A binder at this site faces a chemical problem: it must cover exposed hydrophobic side chains while accommodating the polar and charged groups scattered among them. The target is an endonuclease/exonuclease/phosphatase domain-containing protein from Aeromicrobium, and the site is made mostly of helices and loops. The binder is a nanobody. All structures and binding changes described here are computed, and none is confirmed by measurement.

Target sequence: MSAIFRLGFKNVLGSNWTRTHHRWPGRAEMLEREMHAPGGMQASVYFLVEVNRRAERRSLAHILPRWEVARSRHGHNDGYSDPAVHRLLETHEHPLGTFTRQQRHVLIARYEHVATGLEWVAATTHLSSSVHTTPEKAEASRQLQATRLVELCAEHAVDVVAADINNIAVRADTPRGILEAAGYTDWRAATDVQDVDVDVHHRIGEPLKRNGRHLDAIYLGPRVTAIDGRVQMTEPDSSDHLGLVCTVAISPR

Starting nanobody: QLQLVESGGGLVQAGGSMRLSCAASGTKLGNIVGWHRQAPGKQRELVARILFNFIIYDDSVKGRFTISRDNTKNTVYLQMNSLKVEDTAVYYCAAAILIDKEELIYEEYWGQGTQVTVSS

Here is the predicted structure of the unmutated complex.
């Protein structure tokens, strides 16, 4: 019997901006609506990156009361799961390596799907950006990080990778190419994704662009079927990244 | 300190083969070694890299080039087959040394490069 549920991924931009309308307290209210309002994400598990500060975690605890938290210690990556749907079994965090001193970690969480008893594993990460470094070093770091990621995914039998991979191109030497060579399928190839042409990264307060540029990704292992997906557009100013929402069916091993 | 010295470059006709060597001295090569190249007027680009148990090739050389290493000789190789004029570049050996074990922070060291020229 397959475990069927909806998952969400979002880079929440846990930064304190100086402009009042873009600061975290106001964006937290938008995120609450994005998660809960009719037409919102309404997932049973959220994988979030850039959860940078205690204030963001406190807001998330109010938005998702009594949810279980797979919490990273270093990587600012958290998994929030509804205990009525998923029981959190284990949490692991590993450094991925870097040439740029931008420290990146993967969070790996193992769950039991309550209704079926089926265990499943997620990996969540945020790969290096080009900020404050050369493109060559950033690319080398992402390549190292993606290689370590797929090794850890194999070790932990990861079913779902939900990440800000800071990579668009699919080549053998890119994170997307490395994930695909390791047997993971891009969610956009696995199902029709609503609003897939919308750029996931944008400037808060500006009109969304539709060039199909996705720095964020959901990658699915071989026992995962994607039922549907969408780019979540209901609260575009909650972050400079839009949320990704995917309904999955995970088959027994 | 780790020092890297490339050898084996030179002139070769298109369709030919060439093997580059990179001898390391001063310390033992770690788990991350590779070859890069820089053509005139272009940015330096990755050719091939060994990352622990993974080997990664740039798409333009996959199937034609093979990276390998011999740990007993502390040496990295690049076998280049079916060479094209577009492969003309200075080829650099690179190796990474782990400088922070807890955070897995690496620093790259580079050789001086060896010229490969492919004529038509």
């Amino acid at each position: 019997m397959s475990a069927i549920f909806r998952l969400g991924f979002k880079n929440v931009l846990g930064s304190n901006w100086t402009r009042t309308h873009h600061r975290w307290p106001g964006r937290a209210e938008m995120l609450e609506r994005e998660m809960h309002a009719p037409g919102g994400m309404q997932a049973s598990v959220y994988f979030l990156v850039e959860v940078n500060r205690r204030a963001e975690r406190r807001s998330l605890a109010h938005i998702l009361p009594r949810w279980e938290v797979a919490r990273s210690r270093h990587g600012h990556n958290d998994g929030y799961s509804d205990p009525a749907v998923h029981r959190l079994l284990e949490t692991h965090e590993h450094p991925l390596g870097t040439f740029t001193r931008q420290q990146r970690h993967v969070l790996i969480a193992r769950y039991e799907h309550v209704a079926t008893g089926l265990e499943w594993v997620a990996a969540t990460t945020h790969l290096s950006s080009s900020v404050h470094t050369t493109p060559e070093k950033a690319e080398a770091s992402r390549q190292l990080q993606a290689t370590r990621l797929v090794e850890l995914c194999a070790e932990h039998a990861v079913d779902v990778v939900a990440a800000d991979i800071n990579n668009i191109a699919v080549r053998a030497d890119t994170p997307r190419g490395i994930l695909e060579a390791a047997g993971y399928t891009d969610w956009r190839a696995a199902t029709d994704v609503q609003d897939v042409d919308v750029d996931v990264h944008h400037r808060i307060g500006e009109p969304l662009k539709r060039n199909g540029r996705h720095l964020d990704a959901i990658y699915l292992g071989p026992r995962v079927t994607a039922i549907d997906g969408r780019v979540q557009m209901t609260e575009p100013d909650s972050s400079d990244h839009l949320g990704l929402v995917c309904t999955v069916a995970i088959s027994p091993r | 300190q780790l020092q890297l010295v490339e050898s084996g470059g030179g002139l070769v006709q298109a369709g030919g083969s060439m093997r580059l060597s990179c001898a390391a001295s001063g310390t033992k090569l770690g788990n991350i070694v590779g070859w890069h190249r820089q053509a005139p007027g272009k940015q330096r680009e990755l050719v091939a890299r060994i990352l622990f148990n993974f080997i990664i090739y740039d798409d333009s050389v996959k199937g034609r080039f093979t990276i390998s290493r011999d740990n007993t000789k502390n040496t990295v190789y690049l076998q280049m087959n079916s060479l094209k004029v577009e492969d003309t570049a200075v080829y650099y050996c690179a190796a990474a040394i782990l400088i922070d074990k807890e955070e897995l922070i690496y620093e790259e060291y580079w050789g001086q490069g060896t010229q490969v020229t492919v004529s038509s």

Residues are numbered sequentially along each chain, without an antibody numbering scheme. Each trial mutates the best design so far, called the baseline.

## Trial 1: arginine 49 to tyrosine

The binder's Arg49, in CDR2, hydrogen-bonds to target Gln143. The tyrosine variant is predicted to bind worse. It has no reliable pose, but a rigid ring may be unable to reproduce the reach and hydrogen bonding of arginine.

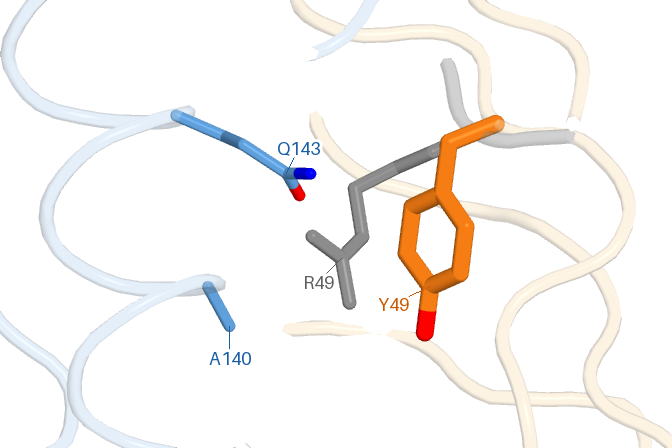
Arginine 49 (gray) to tyrosine (orange), with target Ala140 and Gln143 in blue. Here and below, any dashes link polar atoms that lie close in one sampled model; some don't hold up in repeat predictions, and the text doesn't count them.

## Trial 2: isoleucine 32 to valine

In CDR1, Ile32 rests against target Phe99. Against the baseline, valine likely loses on predicted binding. Its placement is uncertain, though losing one carbon plausibly loosens the fit against the ring.

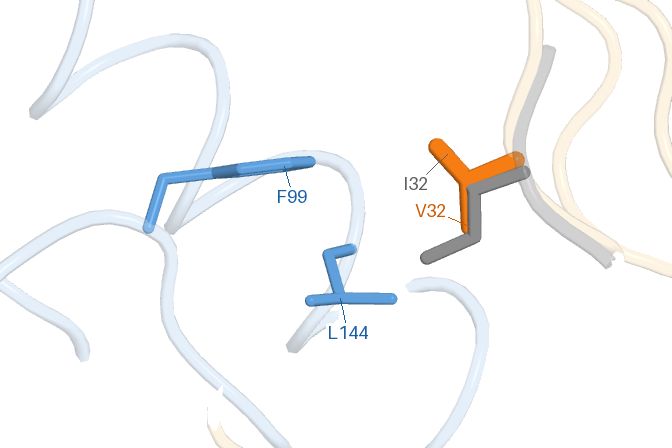
Isoleucine 32 to valine, with target Phe99 and Leu144.

## Trial 3: isoleucine 99 to threonine

The binder's Ile99, in CDR3, has no steady contact with the target. Threonine is worth a look because it is predicted to impair binding anyway. No dependable pose emerges, and the contacts do not explain the loss.

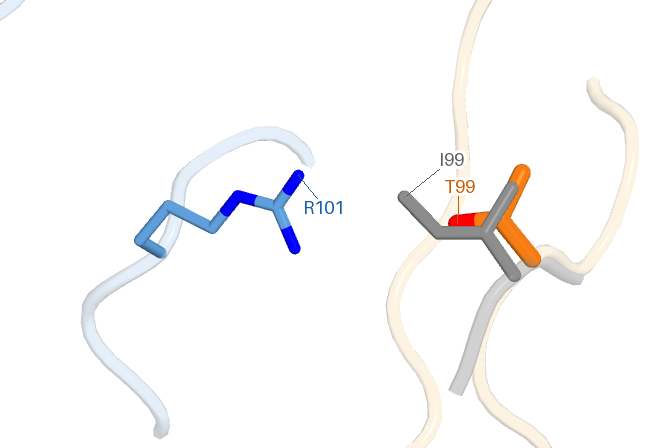
Isoleucine 99 to threonine, with target Arg101.

## Trial 4: isoleucine 105 to proline

Ile105, in CDR3, lies against target Arg101 and Gln103. With proline, the nanobody is predicted to bind far worse and cannot be placed with confidence. In the baseline, both neighbours, Leu104 and Tyr106, form backbone hydrogen bonds with target Thr98. Proline restricts the backbone and may distort that pairing.

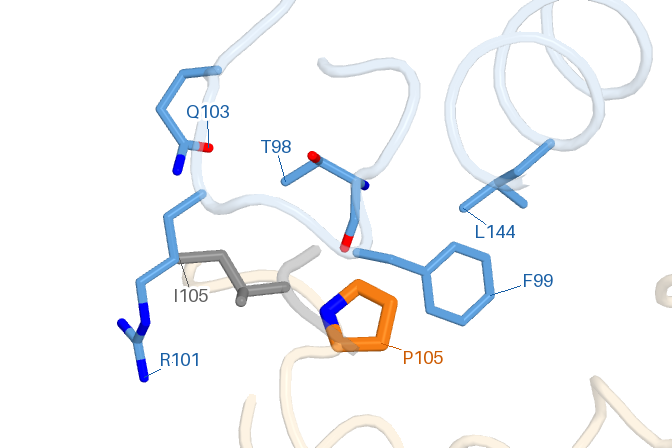
Isoleucine 105 to proline, laid onto the earlier design's pose, with target Thr98, Phe99, Arg101, Gln103 and Leu144.

## Trial 5: phenylalanine 52 to tryptophan

Phe52, in CDR2, only grazes target Leu144, Arg148 and Glu151. Tryptophan roughly ties with the baseline on predicted binding and is not kept. The larger ring settles against target Leu144, Thr147 and Arg148, so added contact need not bring a gain.

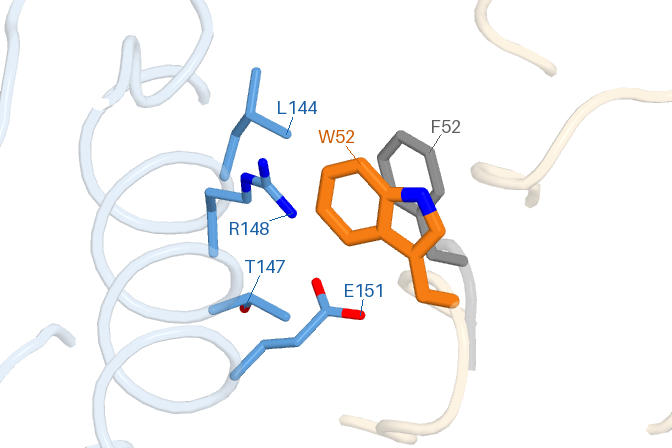
Phenylalanine 52 to tryptophan, with target Leu144, Thr147, Arg148 and Glu151.

## Trial 6: arginine 49 to leucine

This mutation again replaces the binder's hydrogen-bond partner for target Gln143. Leucine impairs predicted binding and leaves the pose unresolved. Its side chain cannot form hydrogen bonds, and together with tyrosine it suggests that this position favors arginine's long, positively charged arm.

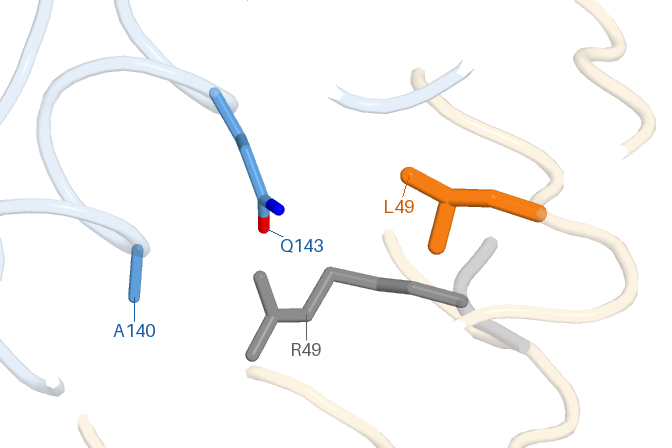
Arginine 49 to leucine, with target Ala140 and Gln143.

## Trial 7: glutamate 108 to threonine

Glu108, in CDR3, sits against target Phe99. The threonine variant is predicted to bind better and becomes the baseline. Thr108 only brushes Phe99, while the binder's Phe52 gains contact with target Arg148. Removing a charge from beside a hydrophobic ring may help, as may the shift elsewhere.

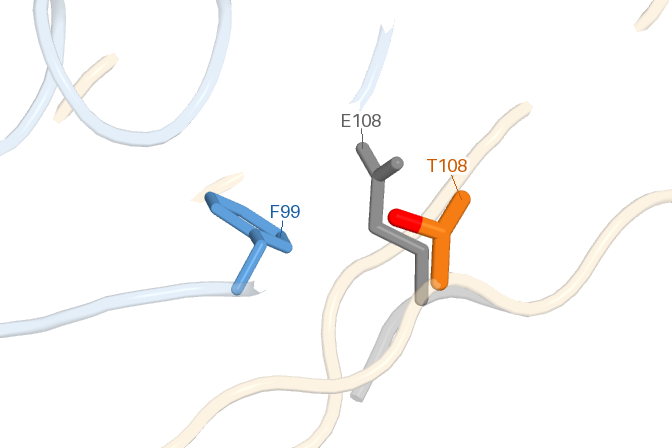
Glutamate 108 to threonine, with target Phe99.

## Trial 8: leucine 51 to tryptophan

Leu51, in CDR2, fits against Gln143, Leu144 and Thr147 on a target helix. Against the baseline, tryptophan loses heavily on predicted binding. There is no trustworthy pose, but the double ring is probably too bulky for this spot.

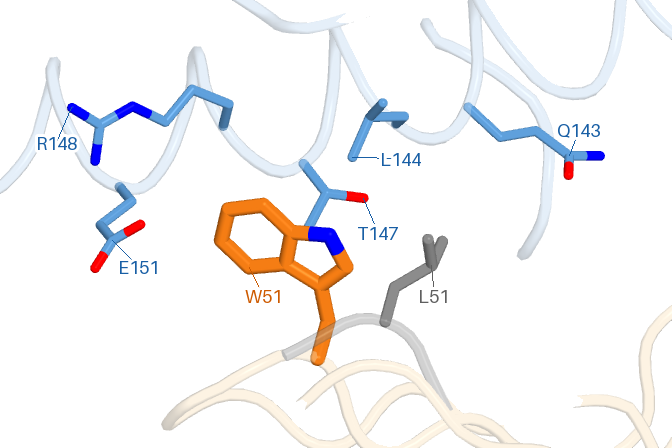
Leucine 51 to tryptophan, with target Gln143, Leu144, Thr147, Arg148 and Glu151.

## Trial 9: leucine 51 to methionine

The same leucine, touching target Gln143, Leu144 and Thr147, now becomes methionine. The mutation hardly moves predicted binding, and leucine stays. Methionine reaches the same three residues, suggesting that a flexible hydrophobic chain of similar volume does much the same job.

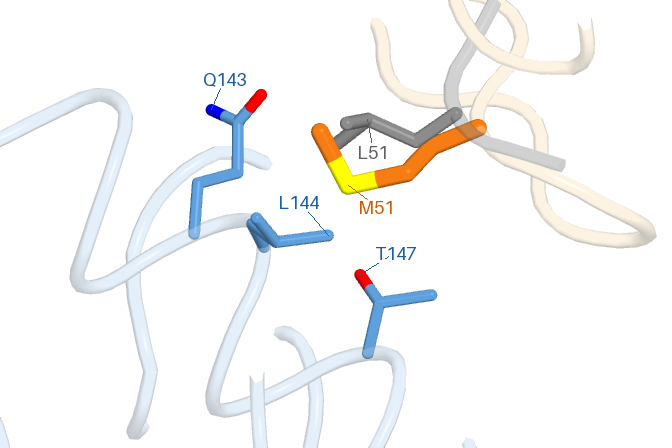
Leucine 51 to methionine, with target Gln143, Leu144 and Thr147.

## Trial 10: alanine 96 to glutamate

Ala96, in CDR3, nestles against target Phe99. The glutamate variant is predicted to bind far worse. Its contacts are uncertain, but a larger, charged group probably crowds the ring and is costly to shield from water.

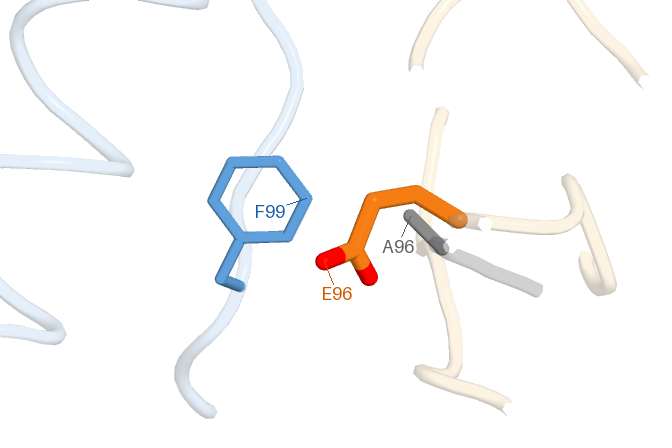
Alanine 96 to glutamate, with target Phe99.

## Trial 11: isoleucine 56 to asparagine

Ile56, in CDR2, contacts target Asp173 and Ile178. Asparagine falls far behind the baseline on predicted binding. No convincing pose results, though a polar amide is presumably a poor partner for the target's isoleucine.

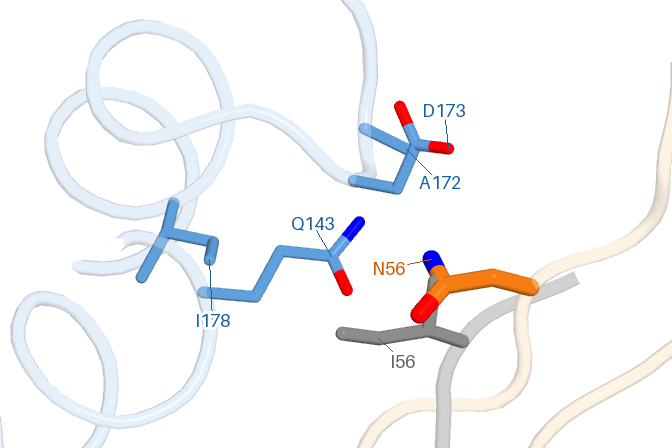
Isoleucine 56 to asparagine, with target Gln143, Ala172, Asp173 and Ile178.

## Trial 12: isoleucine 56 to leucine

Here the isoleucine touching target Asp173 and Ile178 is exchanged for its isomer. Leucine deserves a look because it greatly improves predicted binding, and it joins Thr108 in the baseline. Leu56 keeps both contacts and adds target Gln143, while the binder's Phe52 loses its packing against target Arg148. Moving the branch one carbon outward probably gives a better fit at the same volume.

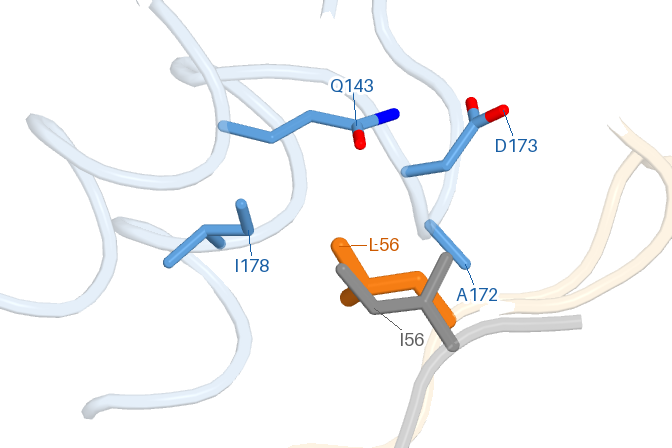
Isoleucine 56 to leucine, with target Gln143, Ala172, Asp173 and Ile178.

## Trial 13: phenylalanine 52 to valine

The binder's Phe52 now only skims target Leu144 and Glu151. The valine variant is predicted to bind worse. Val52 makes no lasting contact, although the binder's Leu104 picks up target Arg148. Since tryptophan is tolerated, a large aromatic ring may offer useful cover here even with light contact.

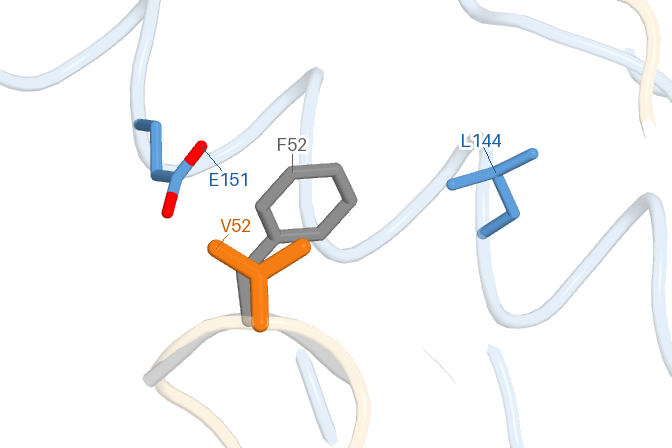
Phenylalanine 52 to valine, with target Leu144 and Glu151.

## Trial 14: leucine 51 to isoleucine

In the current baseline, Leu51 presses against target Gln143 and Leu144. Isoleucine likely wins on predicted binding and is carried forward. It holds both contacts and restores the one with target Thr147. Methionine touches all three without a gain in an earlier baseline, so the advantage may lie in isoleucine's more constrained, branched shape.

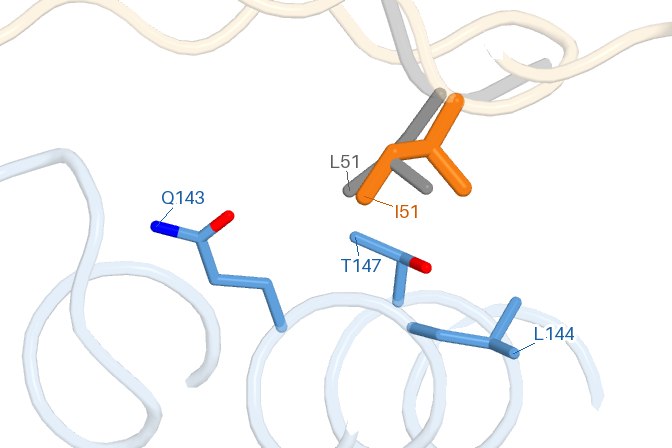
Leucine 51 to isoleucine, with target Gln143, Leu144 and Thr147.

## Trial 15: phenylalanine 54 to threonine

Phe54, in CDR2, spans target Thr147, Val150 and Glu151. Threonine is computed to impair binding. It retains only the Thr147 contact, apparently too short to cover the next turn of the helix.

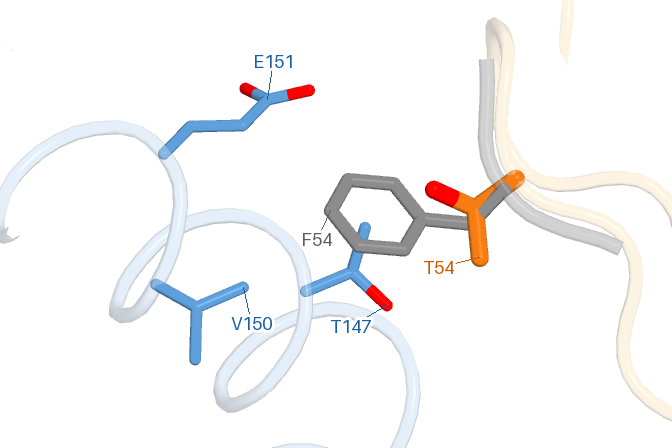
Phenylalanine 54 to threonine, with target Thr147, Val150 and Glu151.

## Trial 16: phenylalanine 54 to isoleucine

Isoleucine now replaces the same ring over target Thr147, Val150 and Glu151. This variant is predicted to bind far worse. It too reaches only Thr147, suggesting that hydrophobicity cannot substitute for the ring's breadth. The contacts do not explain why the loss is larger than with threonine.

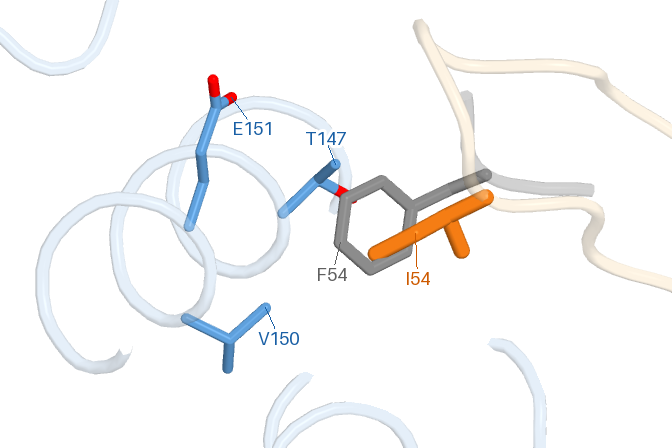
Phenylalanine 54 to isoleucine, with target Thr147, Val150 and Glu151.

## What the target wants

The best design combines glutamate 108 to threonine, isoleucine 56 to leucine and leucine 51 to isoleucine. It is predicted to bind far better than the starting nanobody, with a confidently modelled interface.

Final nanobody: QLQLVESGGGLVQAGGSMRLSCAASGTKLGNIVGWHRQAPGKQRELVARIIFNFILYDDSVKGRFTISRDNTKNTVYLQMNSLKVEDTAVYYCAAAILIDKEELIYETYWGQGTQVTVSS

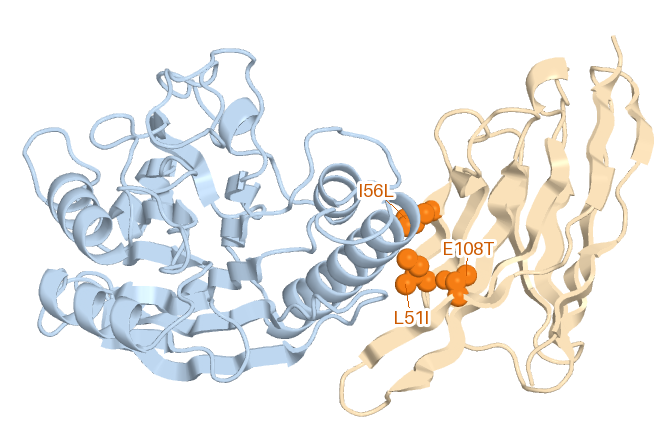
The whole final complex, with the target pale blue, the binder pale orange and the mutated side chains as orange spheres.

Around the target's helical surface, the predictions favor closely fitted hydrophobic groups from CDR2: isoleucine at 51 against target Gln143, Leu144 and Thr147, leucine at 56 against target Gln143, Asp173 and Ile178, phenylalanine at 54, and an aromatic ring at 52. They also favor keeping the binder's Arg49, which in the final model hydrogen-bonds to target Gln143 and forms a salt bridge with target Glu136.

At the target's loop, Phe99 is surrounded by the binder's Ile32, Ala96 and Tyr106, while Leu104 and Tyr106 pair with the backbone of target Thr98. Here the predictions favor a binder with isoleucine at 32, a small residue at 96 and neutral threonine at 108. They also prefer isoleucine to threonine at binder position 99, for unclear reasons.

The predictions argue against proline at binder position 105, glutamate beside the target's Phe99, a bulky ring at 51, a polar amide at 56, and small side chains in place of the rings at 52 and 54.